The target is a ketopantoate reductase N-terminal domain-containing protein from Pseudomonadota, possibly just one domain of it. Its site combines a hydrophobic patch, an exposed strand edge and a rim of charged residues.

Target sequence: MSKKIAVLGAGAIGSMISADLTEAGLDVTVIDQWPAQVEAMKANGLHIQFRDAELRIKARALHLCELASSNLMFDIVFLAVKGNDHRWLTEFIKPYLKSDGVLVGTQNGMNDDSIASIIGRERTIGCSMELSGEIFTPGLVQRNTSRSHT

The starting design is a 93-residue minibinder: SLLEEFYAAAQAIVDDFEAELDPDDEIYVELSLDLDTDSPDGPMFDLNLILRDESDGDGAPEIYMIAYNPVPEVDMEKTLDVMRLAQIIFLAN

The binder's third strand pairs with target G126, S128 and E130, while its second helix lies across the patch around target L21, I76 and F78. All structures and effects on binding here are a model's plausible estimates, not measurements.

What do the substitutions E4D and G59D do to the starting design? Binder E4 has no lasting target contact, and G59, in a loop, only grazes target S132 and T145. Predicted affinity is about the same. D4 stays clear of the target, while D59 rests against target N144 and hydrogen bonds to S146. Such exposed bonds may gain little over bonds to water.

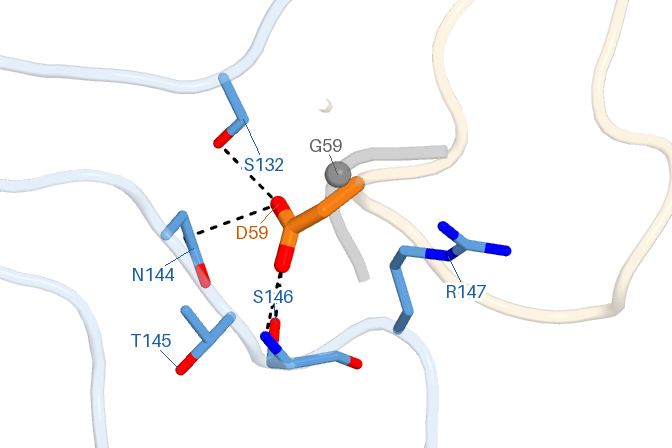
G59D beside target N144, T145 and S146, with the old side chain gray, the new one orange and the target blue. Here and below, any dashes link polar atoms that lie close in one sampled model; a bond that most other predictions lack is treated as absent in the text.

How does the binder fare with D41L, which replaces a loop aspartate that forms a salt bridge with target R121? Predicted binding is much weaker. L41 lies against target D112 and D113, keeping a backbone hydrogen bond to R121, and the binder shifts, losing its pairing with target E130. Leucine probably suits these charged surroundings poorly.

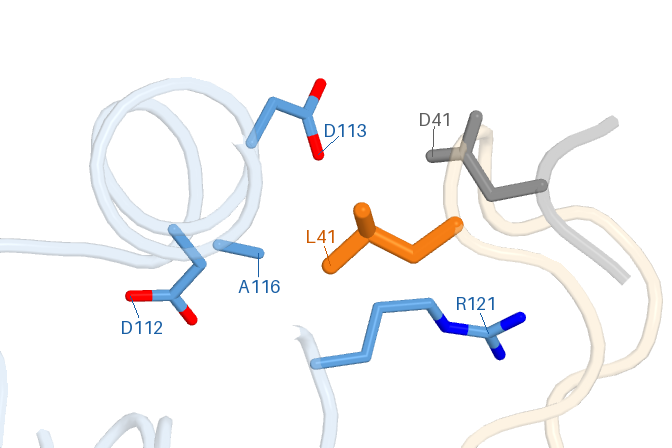
D41L near target D112, D113 and R121, with the old binder overlaid on the new pose.

On the third strand, binder I63 sits against target M129, so what follows from I63F? Predicted affinity hardly moves. The ring touches both M129 and L131 of the target, while binder I88 loses contact with target L21 and A24. Either hydrophobic side chain seems to serve.

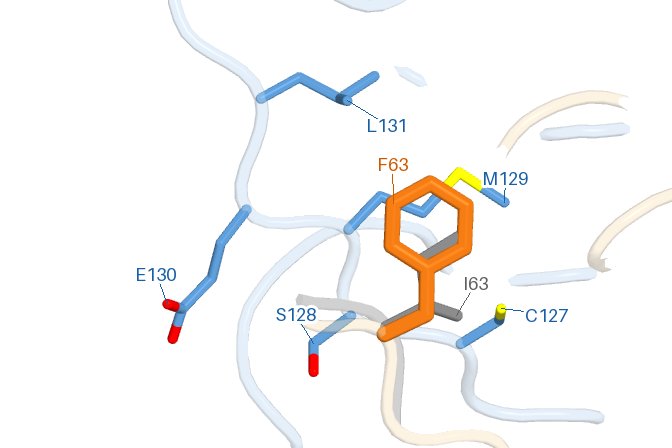
I63F beside target M129 and L131.

What about P70T with K78M? Binder P70 touches target E122, and K78 forms salt bridges with target D75 and D100 while lying near K3 and against V102. The pair is expected to hurt. T70 only brushes target T124 and I125, M78 contacts target K3, I76 and V102, and the binder shifts away from E130. Losing the salt bridges is a plausible cause, though losing the rigid proline could also matter.

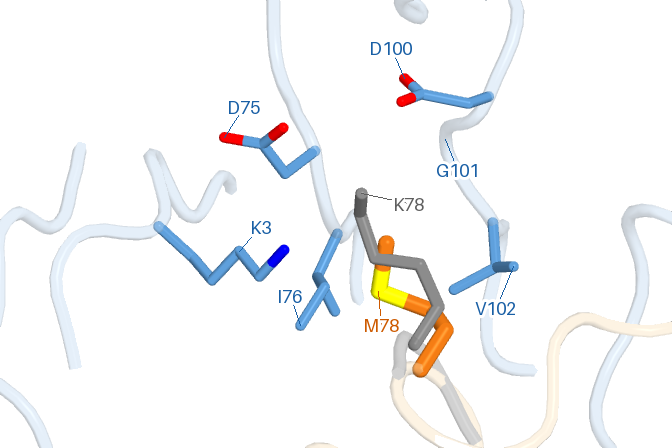
K78M among target K3, D75, I76, D100 and V102.

What happens when G59S accompanies I89Y? Binder G59 is at the fringe, and I89, on the second helix, nestles among target I17, L21, F78 and M129. This variant is predicted to bind far more weakly. S59 makes no steady contact. Y89 leaves target L21 and F78 for M16, D20 and L131, and hydrogen bonds to the M129 backbone, while the pairing with E130 is lost. Tyrosine may be too bulky for the pocket, although the trial does not separate the substitutions.

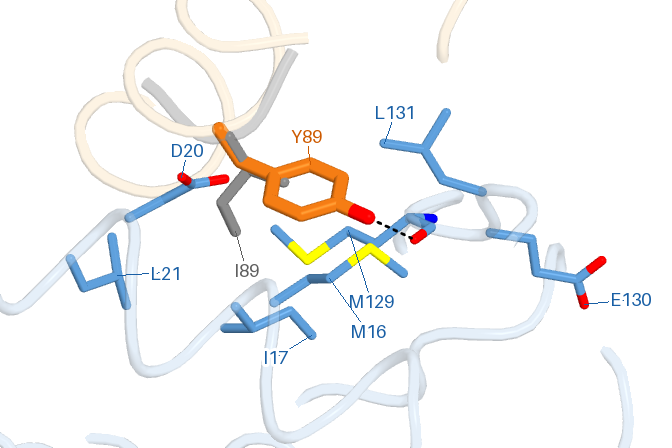
I89Y among target M16, I17, D20, L21 and M129.

Returning to binder I63 and its contact with target M129, what does I63E do? Predicted affinity decreases sharply. The glutamate finds no stable partner, and the binder moves, losing backbone bonds to target S128 and E130. Since isoleucine and phenylalanine both work, hydrophobic contact here probably steadies the strand pairing.

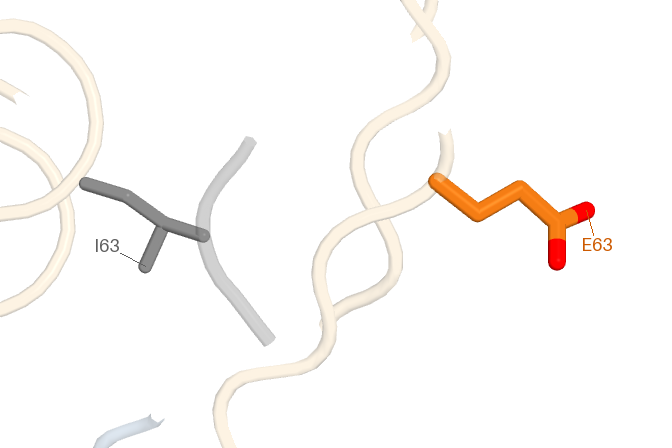
I63E, with the old binder overlaid on the new pose and no target residue near enough to draw.

Binder T79, on the second helix, is only just in reach of target I125, so how does T79L turn out? It is expected to be a much weaker binder. Leucine does settle against I125, but the pose changes and contacts with target M129 and E130 disappear. The larger side chain may wedge the binder out of position.

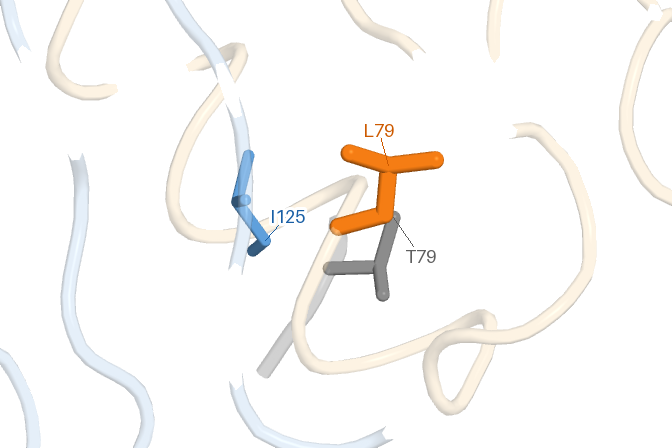
T79L beside target I125.

What is the effect of D58T, where the binder's loop aspartate forms a salt bridge with target R51? Predicted binding is essentially unchanged. T58 has no persistent target contact, which suggests that this peripheral bridge contributes little.

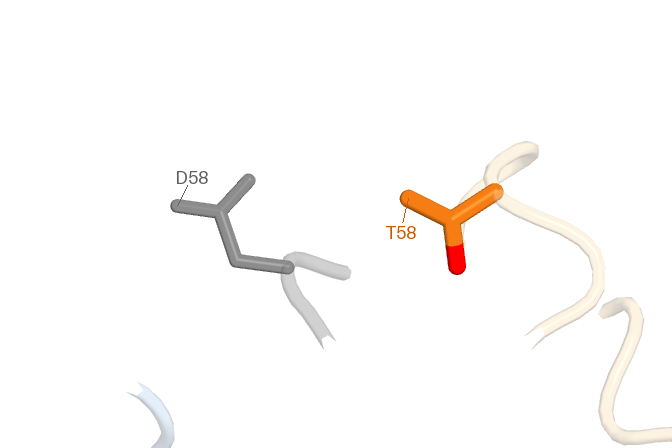
D58T, with the old binder overlaid on the new pose and no target residue close enough to show.

How do Y68P and A86L play out together? Binder Y68 hydrogen bonds to target D112 and leans on R121, while A86 skims target C127. Predicted affinity stays about level. P68 keeps the R121 contact without the hydrogen bond. L86 presses on C127, while binder M65 loses that contact and I89 loses target M129. Gains and losses may cancel.

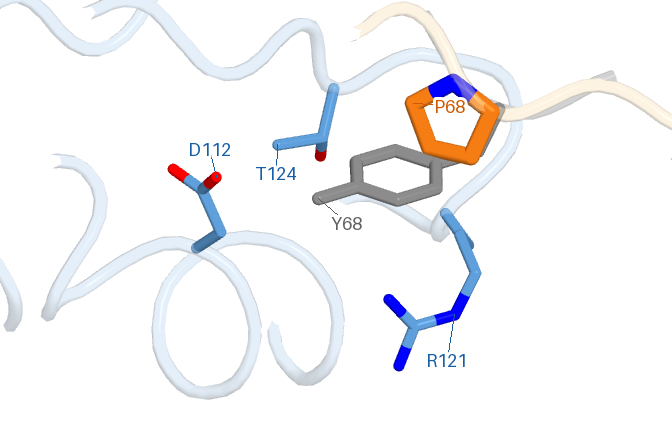
Y68P near target D112, R121 and T124.

What comes of I89G with N93L? Binder I89 occupies the pocket by target L21 and F78, and N93 hydrogen bonds to target D20 and R143. Predicted binding is far weaker. The model cannot place this variant reliably, so its contacts are unknown. Glycine would empty the pocket and leucine cannot make those side-chain hydrogen bonds, so either could be responsible.

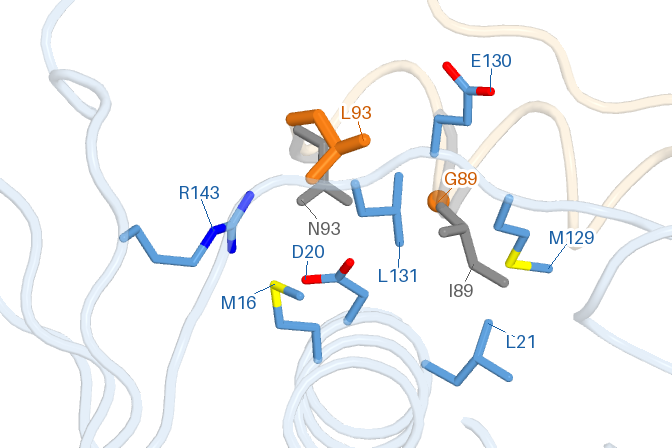
I89G and N93L near target D20, L21, M129 and R143, with the variant overlaid on the earlier design's pose.

And G59Q with Y64H? Binder G59 lightly touches target S132 and T145, while Y64 pairs with target S128 through its backbone. Predicted affinity shows no real change. Q59 contacts target S132, N144 and T145 and hydrogen bonds to the N144 backbone, apparently to little effect. H64 keeps the S128 pairing, presumably because that bond needs no particular side chain.

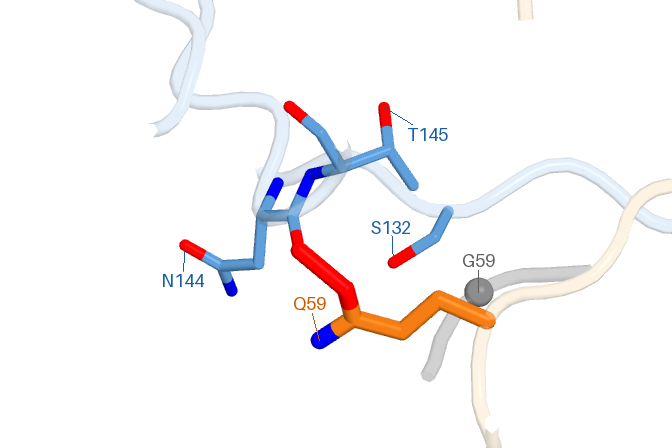
G59Q beside target S132, N144 and T145.

Where do M44Y and E77K lead? Binder M44, on the second strand, lies against target R121, and E77 forms a salt bridge with target K3. Predicted affinity increases, and this variant replaces the starting design as the running best. Y44 still contacts R121, while K77 has no steady target partner. An aromatic ring may suit arginine's flat guanidinium group, but the contacts do not clearly explain the gain, and neither substitution can be credited alone.

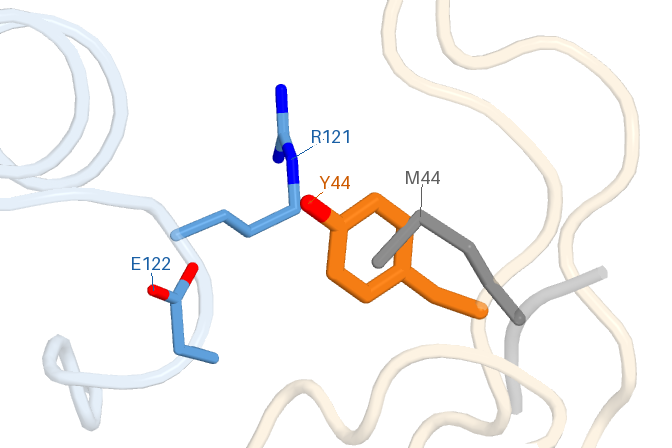
M44Y near target R121 and E122.

On this new background, what does I66D do, given that binder I66 rests on target G126 and pairs with its backbone? The design is predicted to bind more tightly and becomes the running best, carrying M44Y and E77K with it. D66 keeps the backbone bond despite lying near the like charge of target D112. Binder N69 gains hydrogen bonds to the backbone of target R121 and T124, and P70 meets R121 as Y44 and Y68 ease away. The benefit may come indirectly, from this reseating of the strand's end.

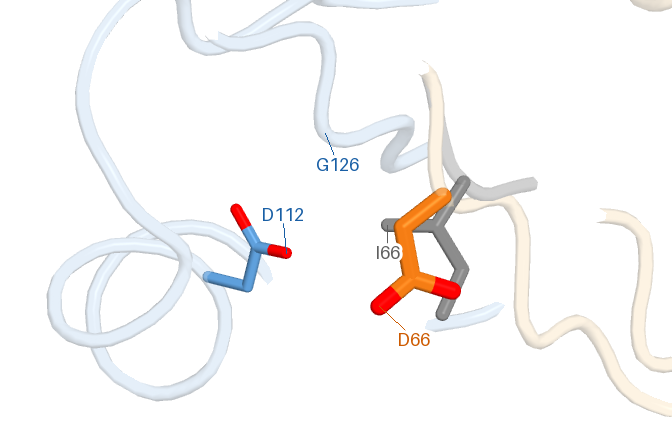
I66D near target D112 and G126.

With binder Y44 now only grazing target R121, what does Y44E bring? Predicted affinity decreases greatly. E44 forms no lasting contact, even with the arginine, and both N69's hydrogen bonds and P70's contact with R121 vanish. An uncharged, bulky residue such as tyrosine or methionine may support the neighboring strand in a way glutamate cannot.

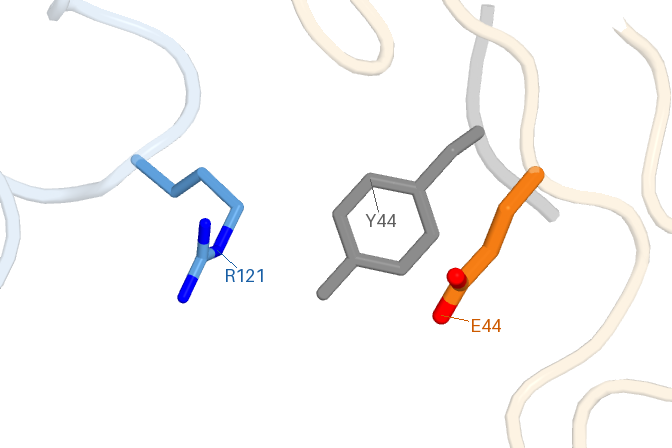
Y44E near target R121.

How does the running best respond to Y64H with D66E? Binder Y64 and D66 make backbone bonds to target S128 and G126, with D66 close to target D112. Predicted binding is much the same, so neither substitution is kept. Both backbone bonds survive, and E66 no longer sits close to D112. Either acidic residue seems acceptable, and easing that apparent repulsion brings no evident gain.

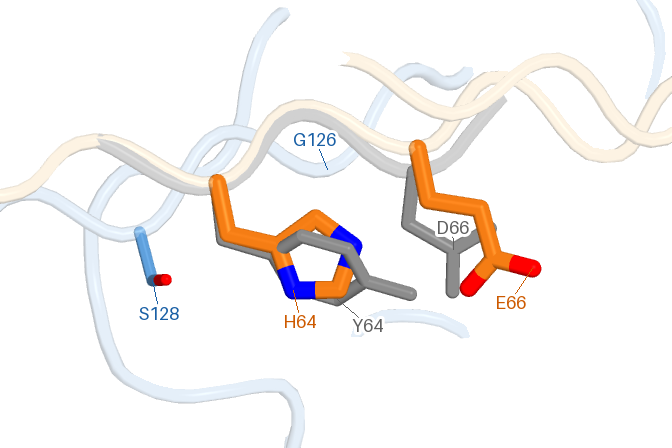
Y64H and D66E beside target S128 and G126.

The best design overall carries M44Y, I66D and E77K. It has a confidently modelled interface and is expected to be a stronger binder than the start.

Final sequence: SLLEEFYAAAQAIVDDFEAELDPDDEIYVELSLDLDTDSPDGPYFDLNLILRDESDGDGAPEIYMDAYNPVPEVDMKKTLDVMRLAQIIFLAN

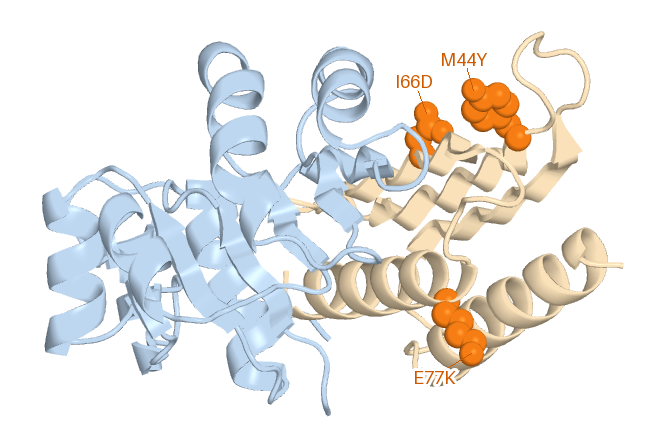
The final complex, with the target pale blue, the binder pale orange and the side chains that differ from the start as orange spheres.

For this target, the predictions favor a binder that keeps the backbone of positions 62, 64 and 66 paired with target E130, S128 and G126. Along that strand they favor a hydrophobic residue at 63, tyrosine or histidine at 64, and an acidic residue at 66, with N69 reaching the target backbone. On the helix, binder V82, L85, I88 and I89 cover the hydrophobic patch, flanked by K78's salt bridges and N93's hydrogen bonds, although none of these is tested alone. Near target R121, the predictions favor aspartate at binder position 41 and a bulky, uncharged residue at 44.

They disfavor glutamate at binder positions 44 and 63, leucine at 41 and 79, and probably a much larger or smaller residue at 89. Extra polar contacts from loop positions 58 and 59 appear to offer little, and a new contact is not expected to help if it pulls the strand pairing apart.